# Mutating a minibinder against a tetratricopeptide repeat protein

The target was a tetratricopeptide repeat protein from the Terrabacteria group.

Target sequence: MTDAYDLYQQGREHLKRGMAAQATVALEKAKRLEPDKASIREALGIAYFRIQRWSEAEAEFRVVLELSPTDDYAHYALGRTLEKLGRDAEANGHYKLASSMSPSTERYADRIMDLEPPEPDGSNPT

Starting binder: SDEELRERLKREYREYAGKDPSEEDLARLVASYQALVELMGPNPDPKPADDFTLELIRKIVAE

The two are predicted to dock like this:
């Protein structure tokens, strides 16, 4: 009998071998058995990202963050996904948070973009 | 207020770590907390030393 941990490990192995599409098959089965396991959701998000299924990757990384809001890697991974979706300002917020939580992880800060501030809505002065 | 938040986070850090954070670590803690609330939304059931405050403090102490 194949349990969620075995399916998760199969998905991880597929990812290591560059077989991201096969990873999604195993990891979706693992998710059905244990839908609230952050490690399964993270691996699935990575797999979807690698096969350029950006919306599916976003959904999985957001579940990881619901389960573990301080997961610096998940913020970073969501940021990369949001960039692919063209949502640069939102991605930048996640990059800054990841970098603030783990400043020694240089790739987080490396992704922070120098974005032009949104235009003011004409709301001032008083 | 930001000053009230800063003092609360400093106190919670002290309770966890047994010592005050450095100014750099406190600034990082405050910034991380504010970004987390903005990005993830306010906690609908706020608790003392809430789940992500303590987790942020643990990350800073571990560095």
């Amino acid at each position: 009998m194949t349990d969620a941990y075995d399916l998760y490990q199969q998905g991880r192995e597929h990812l290591k071998r560059g077989m991201a599409a096969q990873a999604t098959v195993a990891l979706e089965k693992a998710k059905r058995l244990e839908p609230d396991k952050a490690s399964i959701r993270e691996a699935l998000g990575i797999a979807y990202f690698r096969i350029q299924r950006w919306s599916e990757a976003e959904a999985e990384f957001r579940v990881v963050l619901e389960l573990s809001p301080t997961d610096d890697y998940a913020h970073y991974a969501l940021g990369r996904t949001l960039e692919k979706l063209g949502r640069d300002a939102e991605a930048n917020g996640h990059y800054k948070l990841a970098s603030s939580m783990s400043p020694s992880t240089e790739r987080y800060a490396d992704r922070i973009m120098d974005l032009e501030p949104p235009e003011p809505d004409g709301s001032n002065p008083t | 207020s930001d000053e009230e938040l800063r003092e609360r986070l400093k106190r919670e850090y002290r309770e966890y770590a047994g010592k005050d954070p450095s100014e750099e670590d406190l600034a990082r803690l405050v910034a991380s907390y504010q970004a987390l609330v903005e990005l993830m939304g306010p906690n609908p059931d706020p608790k003392p030393a809430d789940d992500f405050t303590l987790e942020l403090i643990r990350k800073i102490v571990a560095e």

Nothing here was measured in a lab: all structures and binding effects are computational predictions.

## Trial 1: L39Q

L39, in the binder's second helix, was changed to glutamine. The starting design had no reliably modelled position on the target, so the leucine had no known partners. With the start as reference, predicted affinity decreased. The variant could not be placed with confidence either, leaving no contacts to explain the drop, and the start remained the current lead.

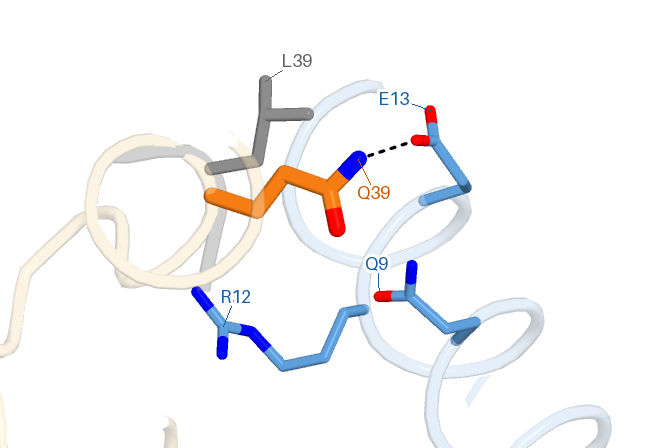
L39Q near target Q9, R12 and E13, with the old binder overlaid on the new pose; in all close-ups the old side chain is gray, the new one orange and the target's residues blue. Here and below, any dashes link polar atoms that lie close in one sampled model; the description keeps to bonds found in a majority of the models.

## Trial 2: L56F

L56, in the binder's third helix, became phenylalanine. Its original contacts were likewise unknown. Judged against the current lead, L56F conferred greatly improved predicted binding.

The binder now took up a well-defined position, with F56 resting against target T70 and M101. A broad, rigid ring can cover both a threonine methyl group and a methionine side chain, which may have supplied an anchor that leucine could not. L56F became the current lead.

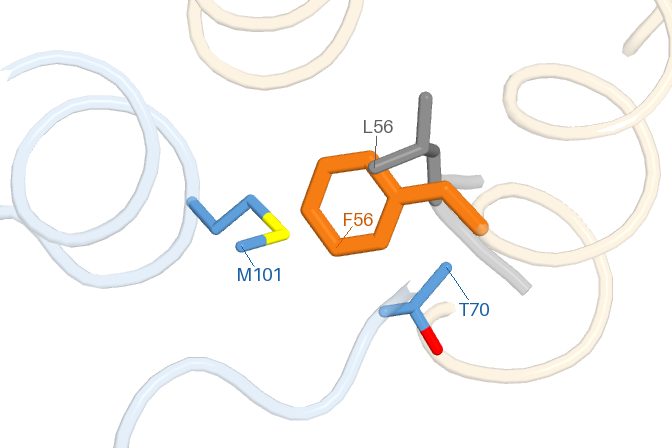
L56F with target T70 and M101.

## Trial 3: F56M

The phenylalanine lying against target T70 and M101 was swapped for methionine. For this variant, predicted affinity fell steeply relative to the current lead.

M56 reached the same partners. Elsewhere, binder S32 gained a hydrogen bond to target S100, while binder A31 lost its contact with that serine. Being hydrophobic and within reach was apparently not enough: a flexible chain probably covered the patch less well than a flat ring. F56 stayed.

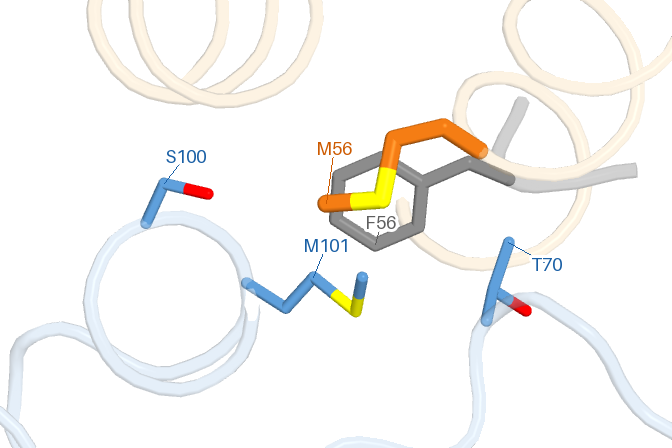
F56M with target T70, S100 and M101.

## Trial 4: F56D

Next, aspartate replaced the same ring over target T70 and M101. The predicted effect on the binder's hold was a severe loosening.

The complex could no longer be modelled with confidence. Aspartate is short and charged, so it would probably leave M101 uncovered and be costly to strip of water. Phenylalanine, preferred here to leucine, methionine and aspartate, was kept.

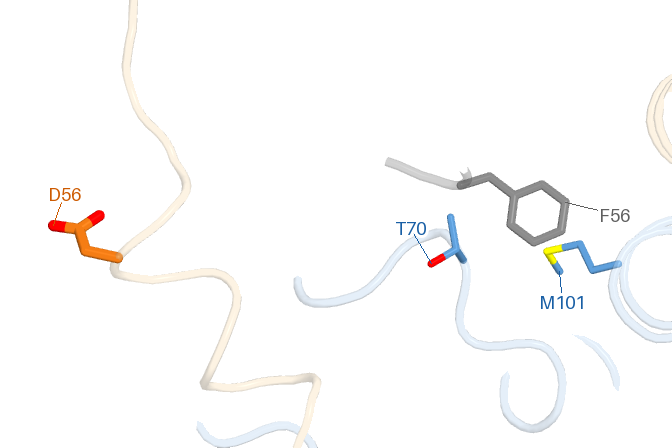
F56D overlaid on the earlier design's pose, with target T70 and M101.

## Trial 5: F52H

Binder F52, a helical turn from F56, nestled among target P69, T70, L97 and M101. It was mutated to histidine. The computed verdict was strongly detrimental.

No dependable binding arrangement emerged. Histidine keeps a flat ring, but a smaller and more polar one, and its nitrogens were likely a poor match for these mostly greasy surroundings. The current lead was unchanged.

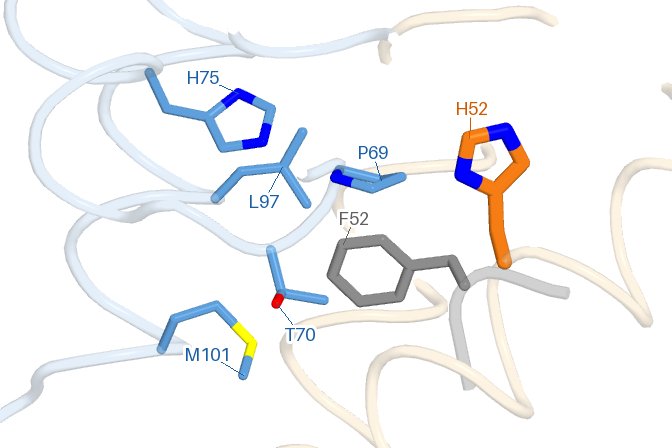
F52H with target P69, T70, H75, L97 and M101.

## Trial 6: A31L

A31, in the binder's second helix, sat against target S100 and was enlarged to leucine. Predicted affinity following A31L decreased sharply from that of the current lead.

Despite its size, L31 only grazed S100. Binder S32 picked up a hydrogen bond to that serine and binder L39 a contact with target E90, but these did not compensate. Alanine's methyl group may have allowed a close approach that leucine disturbed. A31 was retained.

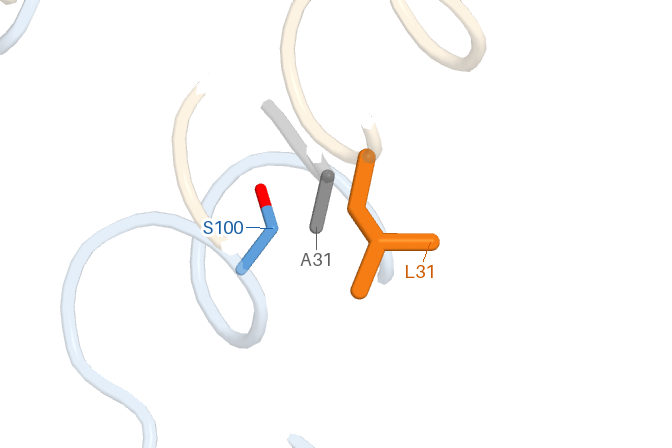
A31L with target S100.

## Trial 7: L39M

In the current lead, binder L39 lay against G93 and H94 on a target helix. Methionine took its place. Judged against that design, L39M conferred greatly diminished predicted binding.

M39 kept those partners and also reached target L97. Binder R28 gained a contact with target S100, and binder E55 lost one with target P69. The contacts alone do not explain so large a loss, though leucine's compact, branched shape may have better suited the shallow surface over a glycine. L39 stayed.

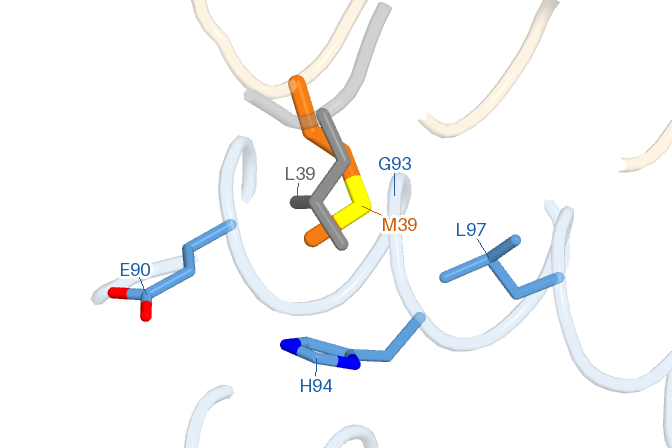
L39M with target E90, G93, H94 and L97.

## Trial 8: A35K

Binder A35, between A31 and L39 on the same helical face, was tucked against target K96 and L97. It became lysine. For the A35K variant, predicted affinity fell far below that of the current lead.

The binder no longer had a convincing position on the target. Lysine would put a long chain where a methyl group had fitted, and a positive charge beside K96, so both crowding and repulsion were plausible. The mutation was dropped.

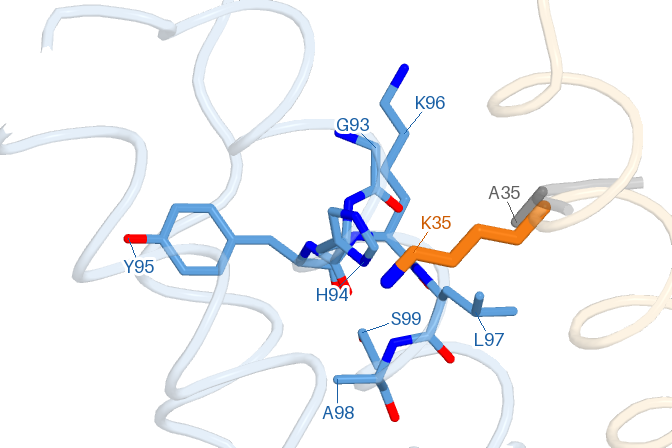
A35K overlaid on the earlier design's pose, with target residues G93 through S99.

## Trial 9: A35R

Arginine was then tried in place of the same alanine beside target K96 and L97. In the model, the binder's hold became much looser.

Again, the binder's placement was uncertain. Arginine offers more ways to hydrogen-bond than lysine, but it shares the length and charge that probably made lysine hard to accommodate. A35 remained.

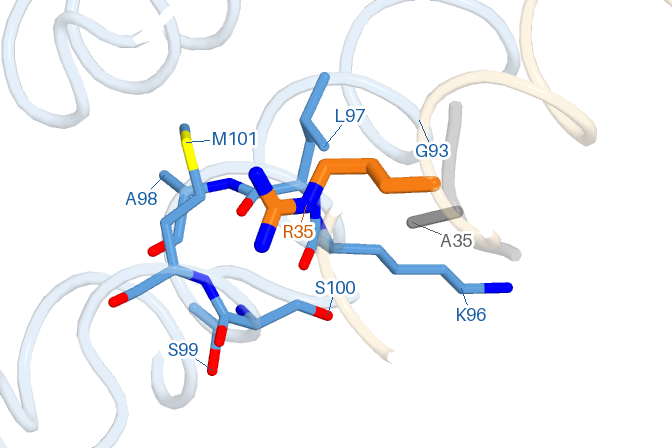
A35R overlaid on the earlier design's pose, with target G93 and K96 through M101.

## Trial 10: R28N

R28, early in the binder's second helix, hydrogen-bonded to the backbone of target M101 and leaned on target P103. It was shortened to asparagine. Computationally, the mutation proved highly detrimental.

The variant gave no trustworthy complex. Arginine can lay its long stem along a proline while its tip donates a hydrogen bond to a backbone carbonyl. Asparagine is also a donor, but it probably lacked the reach to do both jobs. R28 was kept.

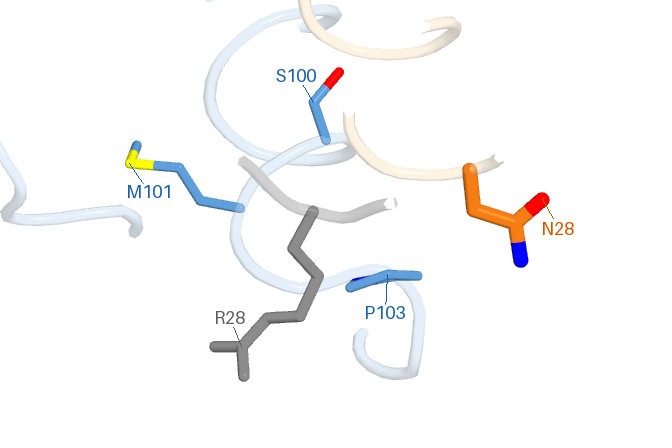
R28N overlaid on the earlier design's pose, with target S100, M101 and P103.

## Trial 11: A35S

Binder A35, whose methyl group met target K96 and L97, was changed to serine. Compared with the current lead, predicted affinity decreased greatly.

Even this small change left the binding arrangement in doubt, so bulk and charge could not be the whole story at this position. Serine's hydroxyl may have been unwelcome against L97 and the hydrocarbon stem of K96, and serine also favors helices less than alanine does. The alanine stayed.

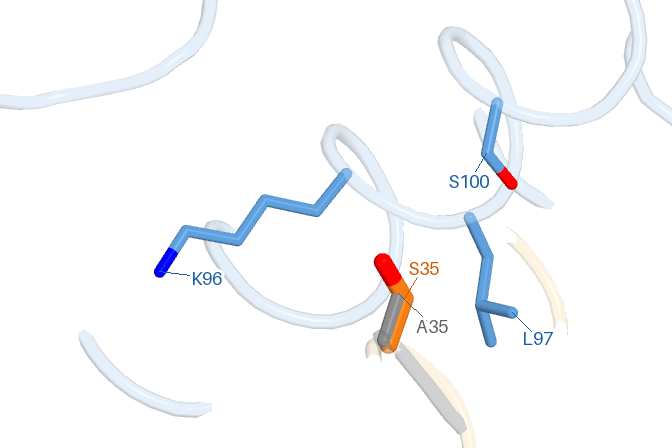
A35S with target K96, L97 and S100.

## Trial 12: S32I

S32, in the binder's second helix, only brushed target L97, S100 and M101. It was replaced with isoleucine. Against the current lead, S32I conferred much weaker predicted binding.

I32 did settle against S100 and M101, and binder L39 gained a contact with target E90, but binder A31 came away from S100. The branched side chain may have acted as a wedge, making contacts of its own while spoiling its neighbor's fit. S32 was retained.

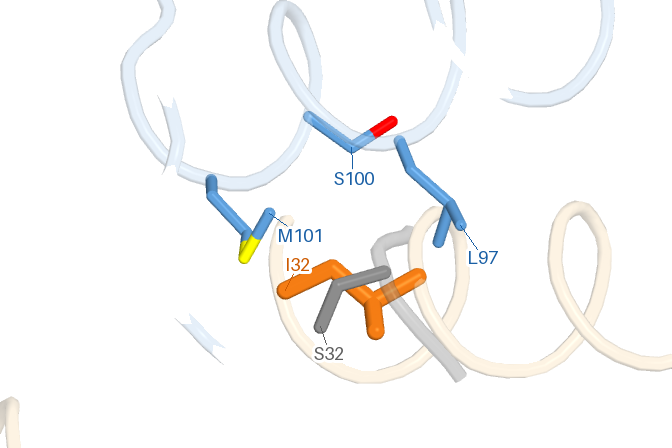
S32I with target L97, S100 and M101.

## Trial 13: P46Q

P46, at the beginning of the binder's third helix, had no consistent contact with the target. It became glutamine. For this variant, predicted affinity fell relative to the current lead.

Q46 made no lasting contact either, so the interface offered no explanation. Proline often suits the first turn of a helix, and its rigidity may have helped position this one. P46 stayed.

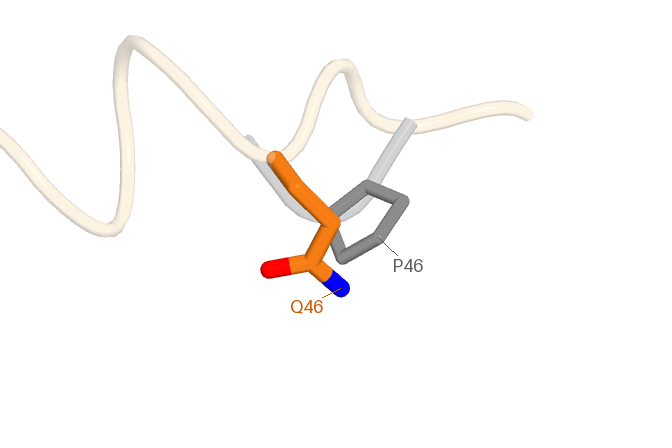
P46Q, with no target residue close enough to be drawn.

## Trial 14: P48E

P48, a little further into the binder's third helix, also lacked a steady partner on the target. Glutamate replaced it. The binder's predicted hold became tighter.

E48 formed no persistent contact, so any benefit was presumably indirect. Glutamate is comfortable near a helix's amino end and, unlike proline, has a backbone NH available for hydrogen bonding. It may have steadied the helix carrying F52 and F56. The design with L56F/P48E became the current lead.

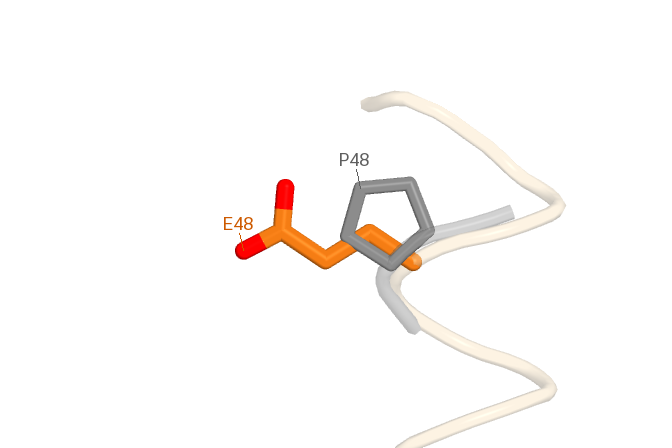
P48E, with no target residue close enough to be drawn.

## Trial 15: F52N

In this new background, binder F52, which bridged target P69, T70, L97 and M101, was changed to asparagine. The computed verdict on F52N was heavily detrimental.

N52 retained only a glancing contact with P69. Binder A31, L36 and E55 lost their contacts with target S100, L97 and T70, respectively. New hydrogen bonds from binder R28 and S32 to S100, and a contact between binder L39 and target E90, did not make up for this. A small polar residue probably left the hydrophobic patch unfilled. F52 was kept.

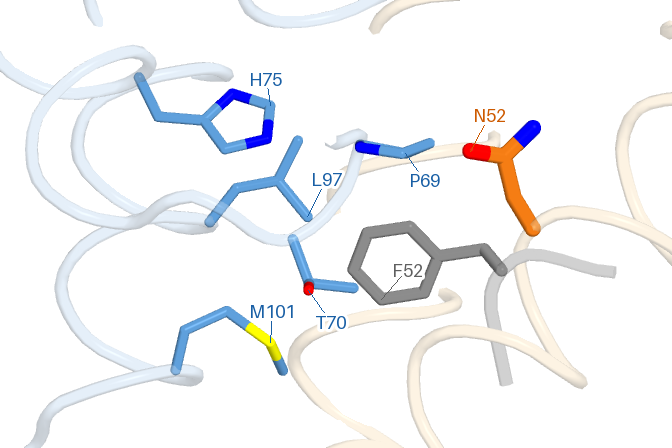
F52N with target P69, T70, H75, L97 and M101.

## Trial 16: F52L

Leucine was substituted for the same phenylalanine among target P69, T70, L97 and M101. With the current lead as reference, predicted affinity decreased steeply.

L52 rested on P69 alone. Binder A31 and L36 again lost target S100 and L97, although binder L39 gained contacts with E90 and L97, and R28 hydrogen-bonded to the S100 backbone. Together with histidine and asparagine, this suggested that the site needed both a nonpolar surface and the span of a full phenyl ring. The current lead stood.

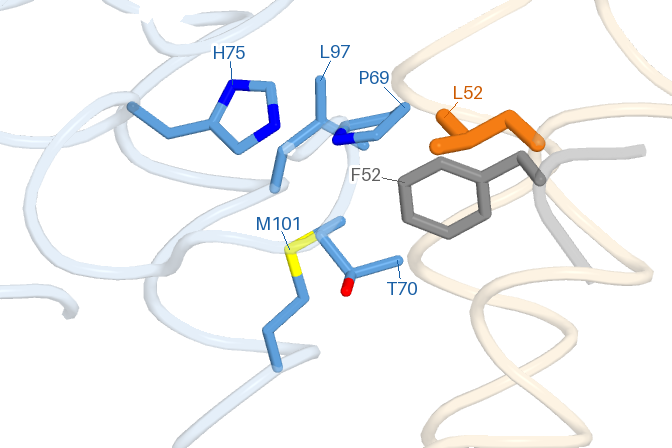
F52L with target P69, T70, H75, L97 and M101.

## Trial 17: L39N

Binder L39, lying on target G93 and H94, became asparagine. Judged against the current lead, L39N conferred far poorer predicted binding.

N39 stayed against G93 and hydrogen-bonded to its backbone, but no longer met H94, and binder F52 lost touch with target L97. The new bond probably did not repay the loss of leucine's snug nonpolar fit. Glutamine and methionine had also fallen short here, although glutamine was tried before the binder had a defined position. L39 remained.

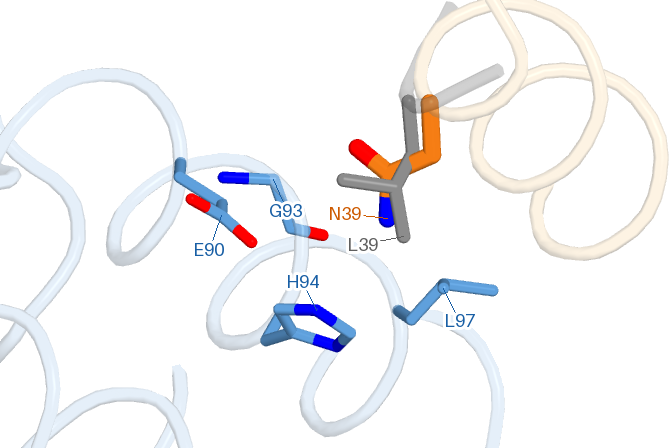
L39N with target E90, G93, H94 and L97.

## Trial 18: A35W

Tryptophan replaced binder A35 against target K96 and L97. The variant's predicted affinity fell a long way below the current lead's.

The binder shifted on the target, and W35 found no stable partner. The salt bridge from binder E38 to target K96 disappeared, as did the contacts of binder A31 with S100 and F52 with L97. The large ring probably could not fit between the helices. Taken with lysine, arginine and serine, it pointed to a site suited to a small nonpolar group, and A35 was kept.

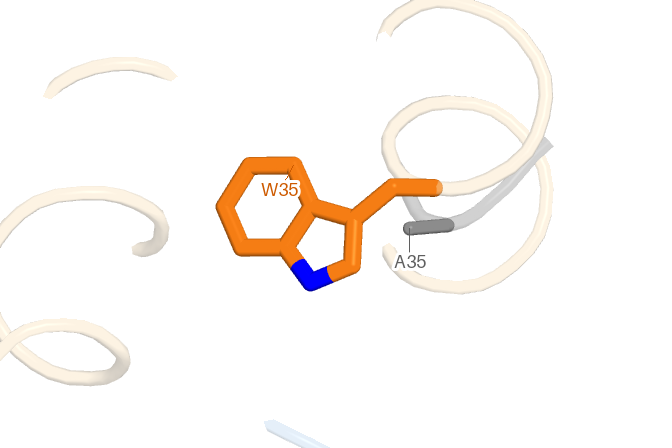
A35W, with the old binder overlaid on the new pose and no target residue close enough to be drawn.

## Trial 19: A31R

Binder A31, in contact with target S100, was mutated to arginine. The predicted effect was a much looser hold.

R31 scarcely reached S100, and the binder moved on the target. As with leucine, a larger side chain gave less contact, suggesting that the close fit depended on this residue staying small. The mutation was not carried forward.

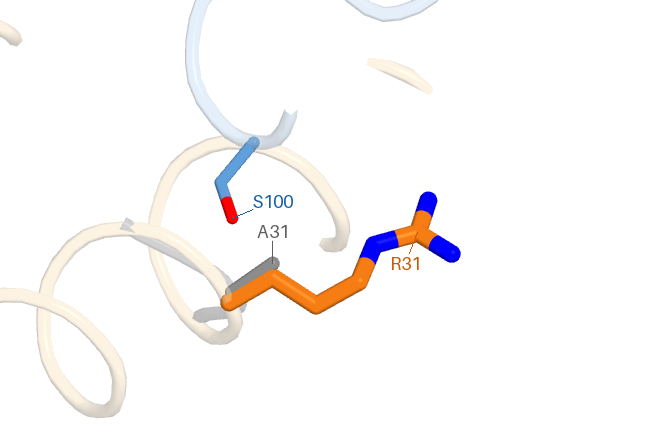
A31R with target S100.

## The best design: L56F/P48E

The best design overall combined L56F and P48E. Its predicted binding was far better than the start's, and its interface was modelled with confidence.

Final binder: SDEELRERLKREYREYAGKDPSEEDLARLVASYQALVELMGPNPDPKEADDFTLEFIRKIVAE

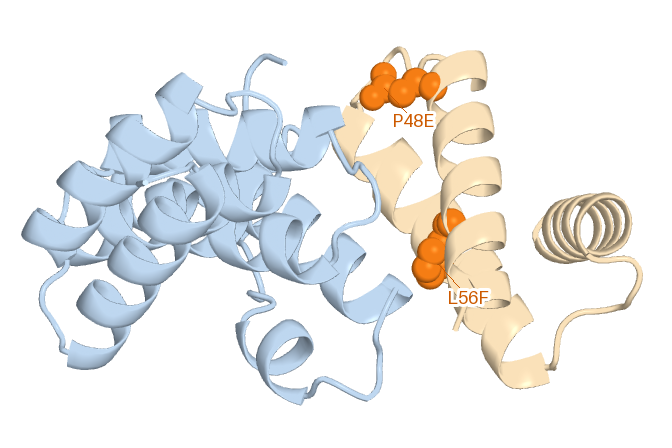
The whole final complex, with the target in pale blue, the binder in pale orange and the side chains that differ from the start as orange spheres.

## What this target wants from a binder

Above all, the predictions favored phenylalanines at binder positions 52 and 56, covering the patch formed by target P69, T70, L97 and M101. Both polar and aliphatic substitutes did much worse.

Along the binder's second helix, they favored a close fit: alanine at 31 against target S100, alanine at 35 against K96 and L97, a small serine at 32, and leucine at 39 over G93 and H94. At 28, they preferred arginine, long enough to meet both the M101 backbone and P103.

Other contacts appeared in the final model but were never tested by mutation. Binder L36 touched target L97, E55 touched T70, E38 formed a salt bridge with K96, and K59 paired with D72 while hydrogen-bonding to the T70 backbone. Away from the interface, proline was favored at 46 and glutamate at 48.

The predictions argued against adding bulk at 31, 32 or 35, and against polar groups at 35, 39, 52 or 56. An extra contact or hydrogen bond was a poor guide, since several variants gained one and still lost much of their predicted affinity.